# Mutating a nanobody against a DUF6514 family protein

The target is a DUF6514 family protein from Gemmiger, possibly a single domain of it.

Target sequence: MKIVFLYRCIPYRISLPDAGVCLTYGLAALQRTDAGWQTLQLVPDVSVNRALVEELAIRCTVNQLEPCHMEDVIEDALAF

Starting nanobody, numbered sequentially along the chain: QVQLVESGGGLVQAGGSLRLSCAASGSVSGIYLMGWYRQAPGKQRELVAVIIGRTKTSYADSVEGRSTISSDNAKNTVYLQLSSLKPEDTAVYYCNAVVEDPRNPVRLPDYWGQGTQVTVSS

Every structure and binding outcome described here comes from computational prediction, not measurement.

## T55V

What's the verdict on T55V? Favourable: predicted binding improves. In the binder's CDR2, T55 has no stable contact with the target, whereas valine grazes I58 on the target helix. Trading a hydroxyl for a methyl plausibly suits that nonpolar neighbour. Binder D110 also comes to rest against target W37. T55V joins the parent sequence, the best design so far.

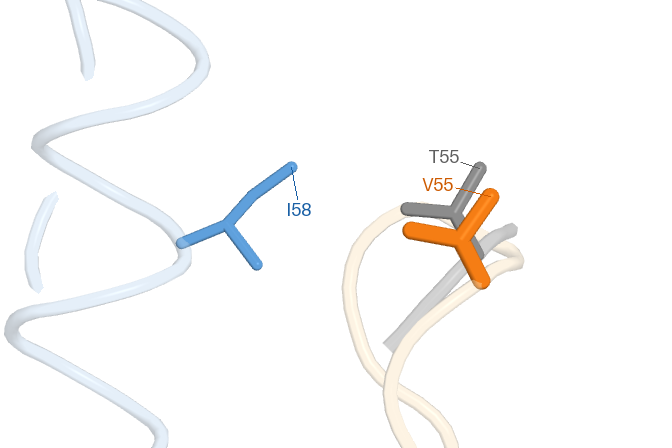
T55V beside target I58, with the old side chain gray, the new one orange and target residues blue. In every panel, a dashed line is a polar contact in that particular model; only those that persist from model to model count as bonds in the text.

## Y32W

Does Y32W leave the binder's affinity intact? No, predicted affinity drops sharply. In CDR1, Y32 lies against target L6 and I58 and hydrogen-bonds to the backbone of target Y7. Tryptophan keeps the packing but loses that bond, and binder I52 parts from target I58. The larger ring may fit poorly between strand and helix.

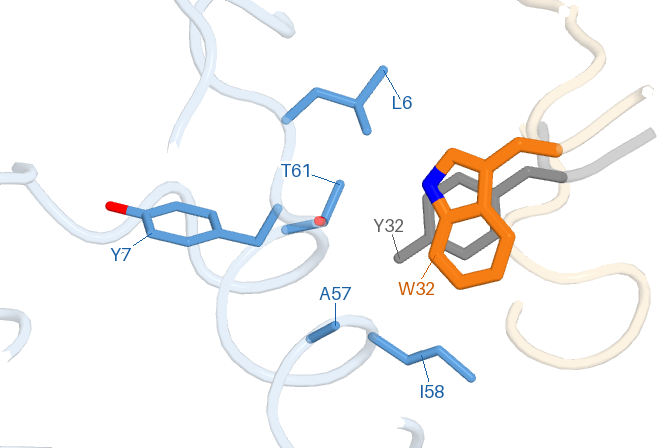
Y32W with target L6, Y7, A57, I58 and T61.

## G53Y

If I introduce G53Y, does binding go down? Yes, it is predicted to fall steeply. This CDR2 glycine only brushes target I58. Tyrosine makes fuller contact there, but binder D110 leaves target W37. The loop may need glycine's small size or backbone freedom.

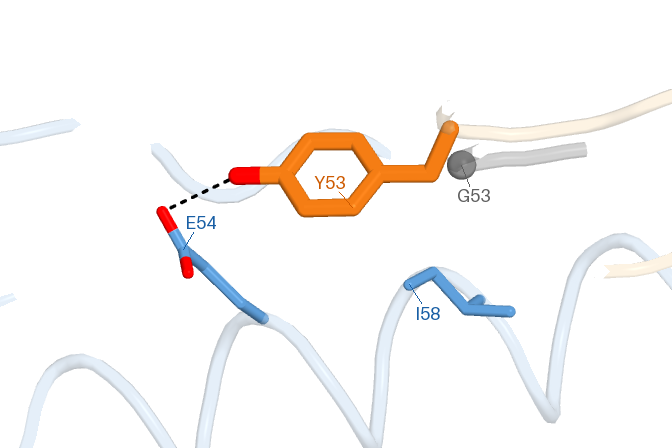
G53Y with target E54 and I58.

## V98L

What's the verdict on V98L? Very unfavourable, with much weaker predicted binding. V98 in CDR3 sits against target W37. The leucine variant cannot be placed reliably on the target, so crowding by the longer side chain is only a guess.

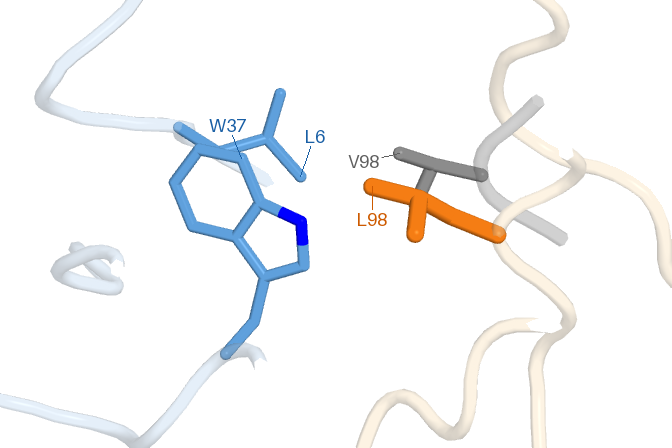
V98L with target L6 and W37.

## Y32H

Does Y32H preserve affinity? No, modelled affinity drops. Histidine retains tyrosine's contact with target L6 and its bond to the Y7 backbone, but no longer reaches I58. A smaller, more polar ring probably covers this hydrophobic patch less well.

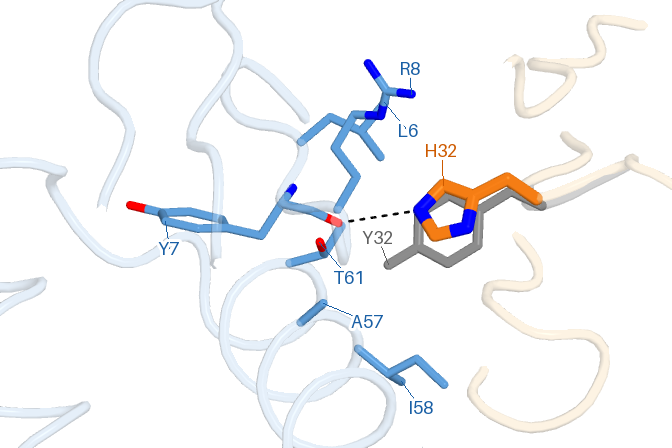
Y32H with target L6, Y7, R8, A57, I58 and T61.

## V106W

If I introduce V106W, does binding go down? Yes, the prediction is weaker. V106 in CDR3 hydrogen-bonds through its backbone to target T39. Tryptophan preserves this and adds packing against target T39 and L42, while binder S58 meets target M1. These gains leave the decline unexplained.

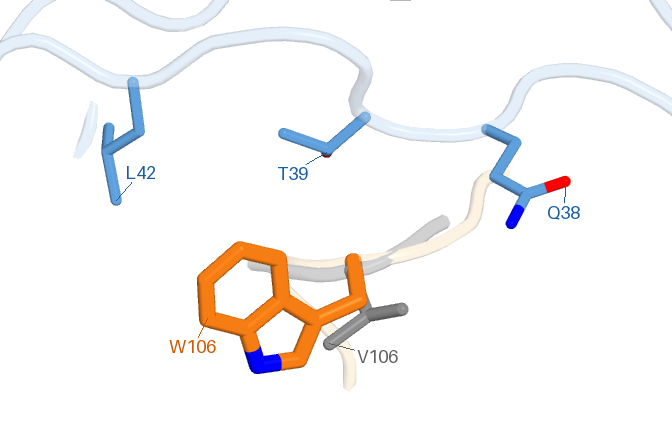
V106W with target Q38, T39 and L42.

## L108F

What's the verdict on L108F? Unfavourable, with a large predicted loss. L108 in CDR3 nestles against target R8 and L30 and pairs its backbone with target W37. Phenylalanine yields no trustworthy model of the complex. A rigid ring may be hard to accommodate on these strands.

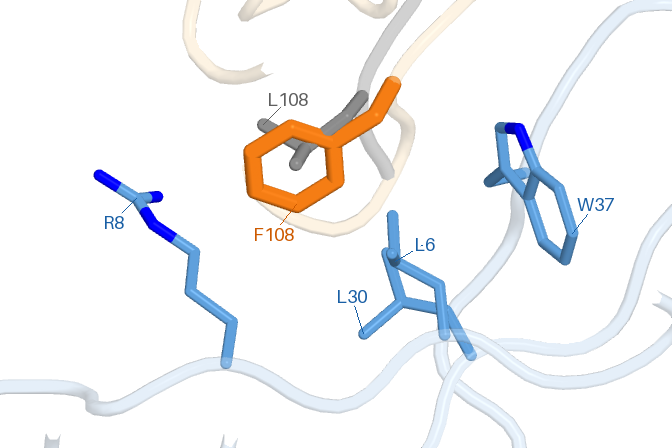
L108F with target L6, R8, L30 and W37.

## Y32F + R107I + L108V

Does Y32F + R107I + L108V leave affinity intact? No, computed affinity falls a long way. F32 keeps target L6 and gains R8, but gives up I58 and the Y7 bond. In CDR3, R107 only skims the target around W37, while isoleucine settles against target A35 and G36. V108 retains leucine's contacts.

Binder D101 and N104 lose backbone hydrogen bonds to target R8, as does binder V106 to target T39. CDR3 may be loosened, but no single mutation can be blamed.

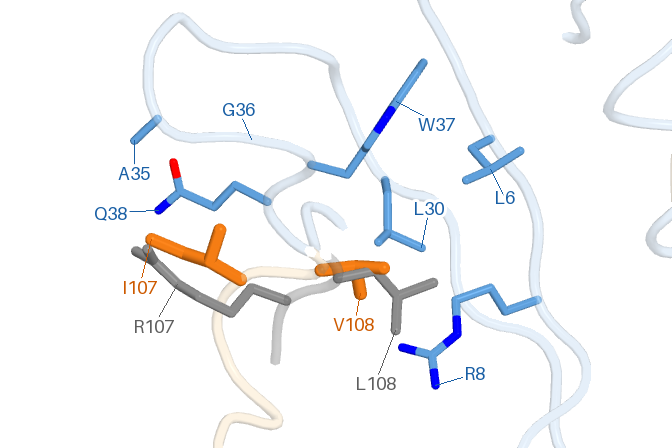
R107I and L108V with target L6, R8, L30 and A35 to Q38.

## I52V

If I introduce I52V, does binding go down? No, it is predicted to go up. Valine at this CDR2 position covers the same target helix residues as isoleucine: I58, T61 and V62. Meanwhile binder V55 closes onto target I58, binder Y32 leans on target Y7, and binder framework residue Y37 hydrogen-bonds to target R32. Removing a methyl group may let the surfaces settle closer. The parent sequence now carries T55V + I52V.

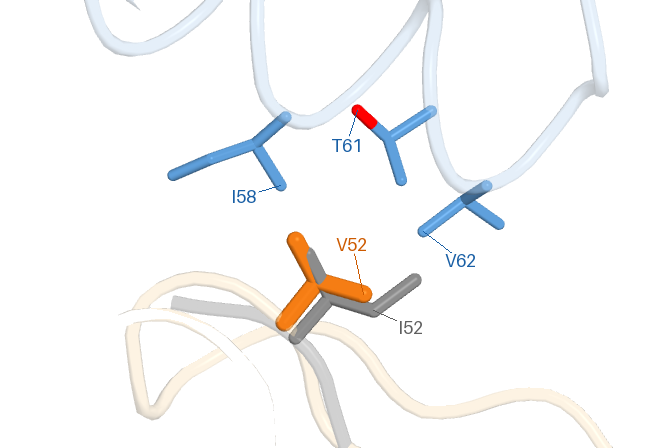
I52V with target I58, T61 and V62.

## Y32F

What's the verdict on Y32F alone? Unfavourable, with far weaker modelled binding. Phenylalanine still touches target L6 and I58, but loses both the packing against Y7 and the hydroxyl that bonds to its backbone. Binder D101 and N104 also release target R8, although binder P105 bonds to it instead. In this parent sequence, the hydroxyl seems to help position the loops.

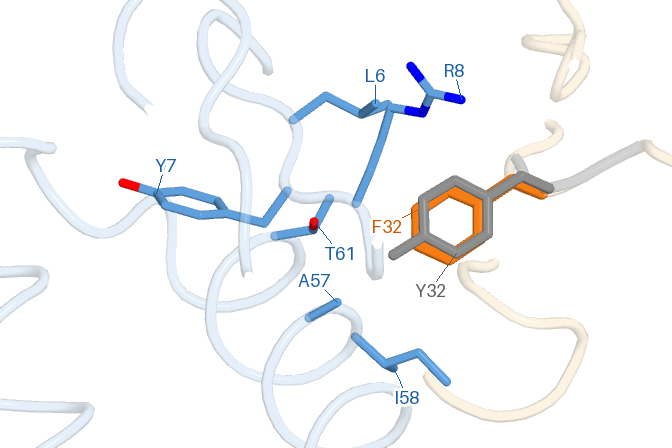
Y32F with target L6, Y7, R8, A57, I58 and T61.

## S58T

Does S58T leave affinity intact? Yes, predicted affinity is about the same. Serine and threonine at this CDR2 position both rest against target M1, so the extra methyl appears to add little. The parent sequence keeps serine.

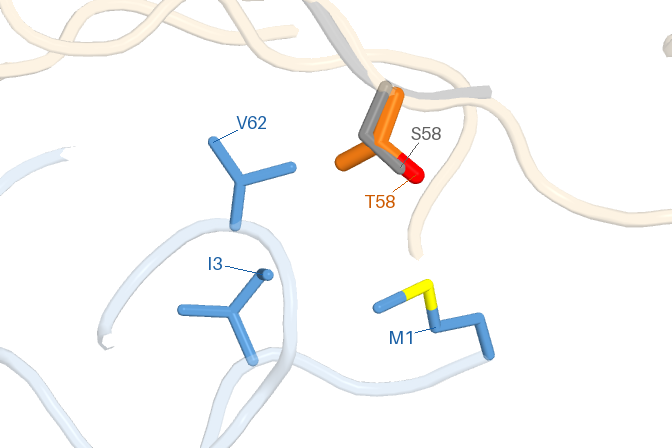
S58T with target M1, I3 and V62.

## D110S

If I introduce D110S, does binding go down? Yes, it drops heavily in the prediction. D110 in CDR3 forms a salt bridge with target R32, and both touches and hydrogen-bonds to target W37. Short, uncharged serine merely grazes W37, and binder Y37 lets go of R32 too. The negative charge probably anchors this part of the interface.

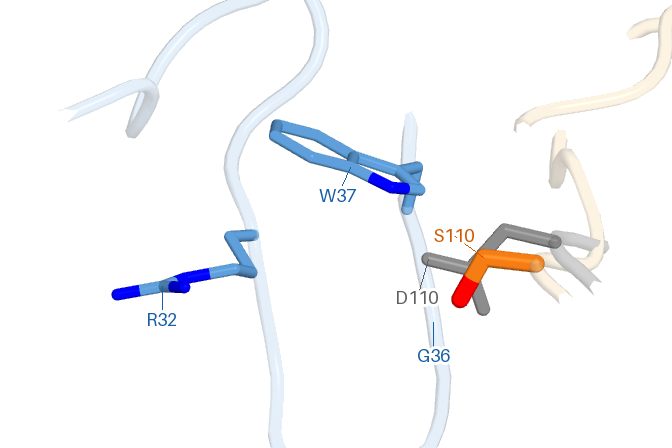
D110S with target R32, G36 and W37.

## N104Y + L108Y + D110Y

What's the verdict on N104Y + L108Y + D110Y? Strongly unfavourable for predicted binding. Of these CDR3 tyrosines, Y104 loses asparagine's backbone bond to target R8 and finds no lasting partner. Y108 adds packing against target L6 and W37 and a bond to R8, but loses its backbone pairing with W37. Y110 touches and hydrogen-bonds to target R32 without a salt bridge. The missing charge may matter, as with D110S, though the effects cannot be separated.

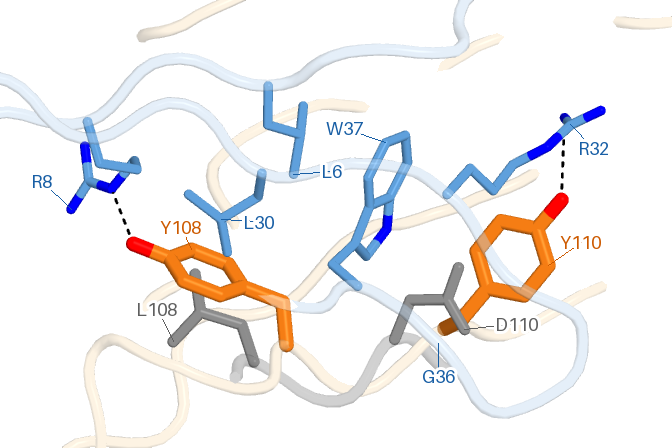
L108Y and D110Y with target L6, R8, L30, R32, G36 and W37.

## G53L

Does G53L preserve affinity? No, affinity is expected to drop greatly. Where glycine lightly touches target I58, leucine leaves the binder without a dependable placement. Together with G53Y, this suggests that CDR2 tolerates little bulk here.

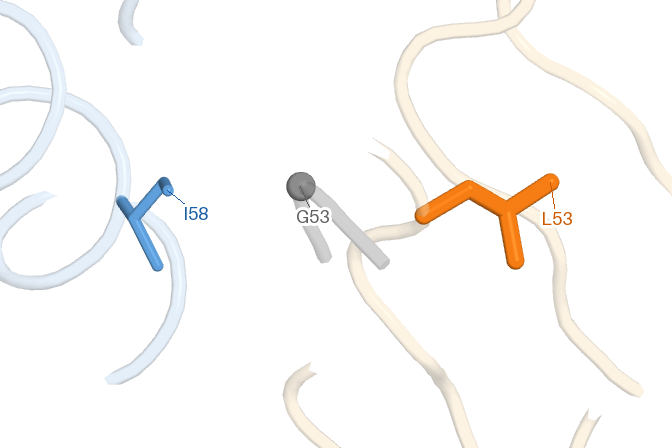
The G53L variant laid onto the parent sequence's pose, beside target I58.

## T57I

If I introduce T57I, does binding go down? Yes, computed binding is much weaker. Isoleucine turns this CDR2 threonine's glancing contact with target V62 into real packing. However, binder Y32 loses its packing against target Y7 and I58, and binder Y37 its bond to target R32. The local gain may shift the binder out of position elsewhere.

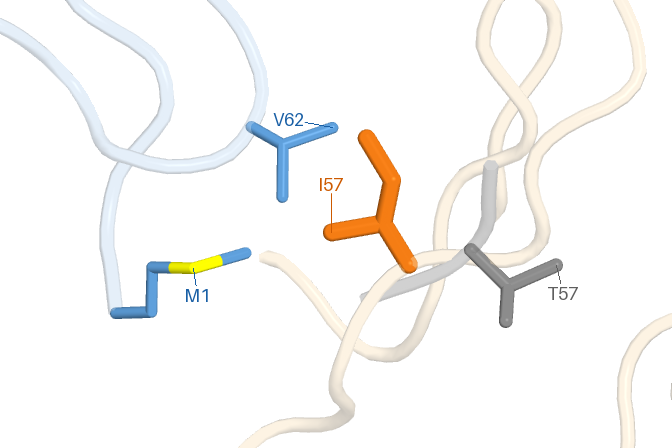
T57I with target M1 and V62.

## N104S

What's the verdict on N104S? Unfavourable, with weaker predicted binding. The backbone of N104 bonds to target R8, whereas serine makes no persistent contact. Binder P105 picks up a bond to R8, but binder D101 loses its own, and binder D110 loses its bond to target W37. Asparagine may help shape CDR3.

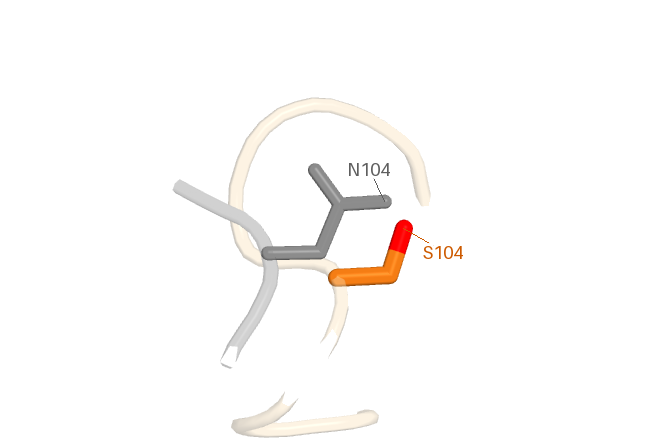
N104S, with no target residue near enough to be drawn.

## Y32W with I52V in place

Does Y32W leave affinity intact in the current parent sequence? No, predicted affinity drops sharply again. This time tryptophan keeps the bond to the target Y7 backbone, along with L6 and I58, but stops packing against Y7. Binder V55 leaves target I58, and binder Y37 releases target R32. The hydrogen bond is apparently not enough, and ring size may matter too.

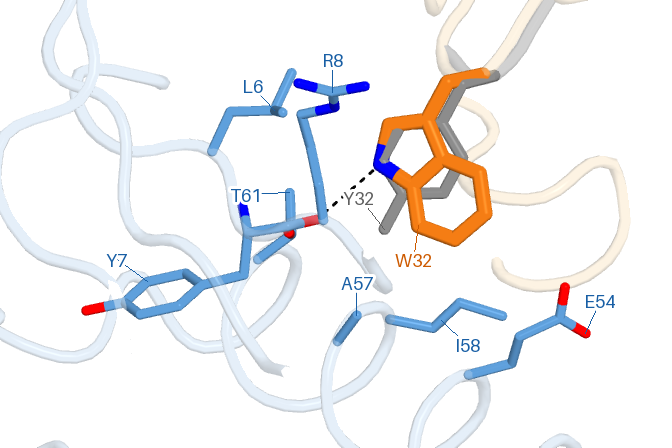
Y32W with target L6, Y7, R8, E54, A57, I58 and T61.

## E100Y

If I introduce E100Y, does binding go down? Yes, the predicted loss is large. E100 in CDR3 lies along target R8 and forms a salt bridge with it. Tyrosine keeps the contact but cannot pair charges, and binder bonds to target R32 and W37 are lost from Y37 and D110 respectively. R8 seems to favour an acidic partner.

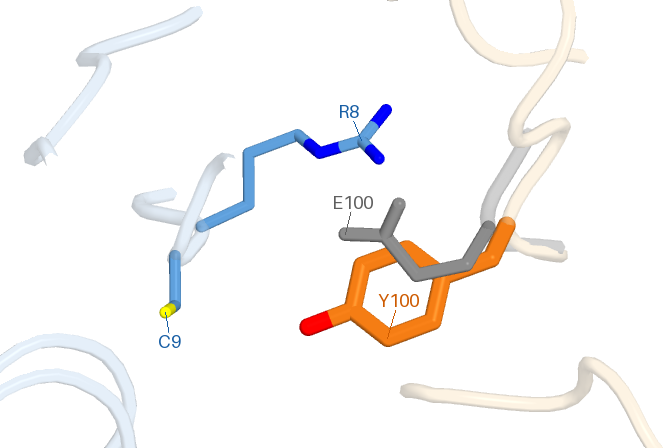
E100Y with target R8 and C9.

## Y32F + S58N + V106L

What's the verdict on Y32F + S58N + V106L? Favourable: predicted binding improves. F32 exchanges target Y7 and I58 for R8 and T61, while keeping L6. N58 still touches target M1, and its amide adds a hydrogen bond to the backbone of target V62. L106 gives up valine's backbone bonds to target T39 and lies against hydrophobic target I10.

Binder L108 also reaches target L6, while binder V98 leaves target W37, binder Y37 releases target R32, and binder E100 keeps only its salt bridge to target R8. Since Y32F alone is predicted to hurt, the gain probably depends on its companions, but neither is tested alone. All three mutations are kept.

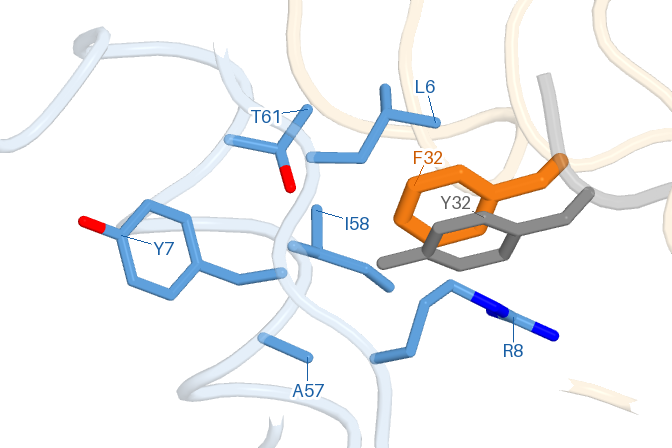
Y32F with target L6, Y7, R8, A57, I58 and T61.

## The resulting design

The best design overall carries Y32F + I52V + T55V + S58N + V106L. It is predicted to bind far better than the starting nanobody, with a confidently modelled interface.

Final sequence: QVQLVESGGGLVQAGGSLRLSCAASGSVSGIFLMGWYRQAPGKQRELVAVIVGRVKTNYADSVEGRSTISSDNAKNTVYLQLSSLKPEDTAVYYCNAVVEDPRNPLRLPDYWGQGTQVTVSS

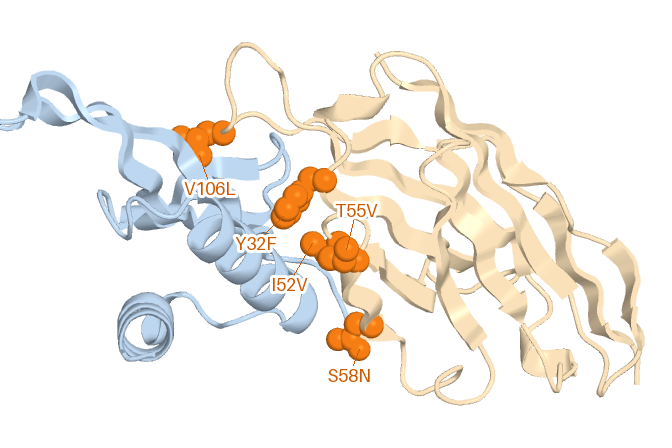
The whole final complex, with the target pale blue, the binder pale orange and the side chains changed from the start as orange spheres.

## What this target wants from a binder

The predictions favour compact hydrophobic side chains against the target helix at I58, T61 and V62, particularly valine at binder positions 52 and 55. Binder L47 and V50 cover target I3, and binder N58 links target M1 with the V62 backbone.

On the target strands, they favour acidic partners for the arginines: binder E100 for R8 and D110 for R32. Leucine suits binder position 108, against target L6 and R8, and in the final combination position 106, against target I10. Binder position 32 does best with a six-membered aromatic ring over target L6: tyrosine among single changes, phenylalanine alongside S58N + V106L.

The predictions disfavour removing either acid, replacing binder G53 or N104, and putting tryptophan or histidine at binder position 32. They also argue against extra bulk at binder positions 57 and 98 and large rings at 106 and 108. An added contact often accompanies weaker predicted binding, so judge each mutation by its effect on the whole interface.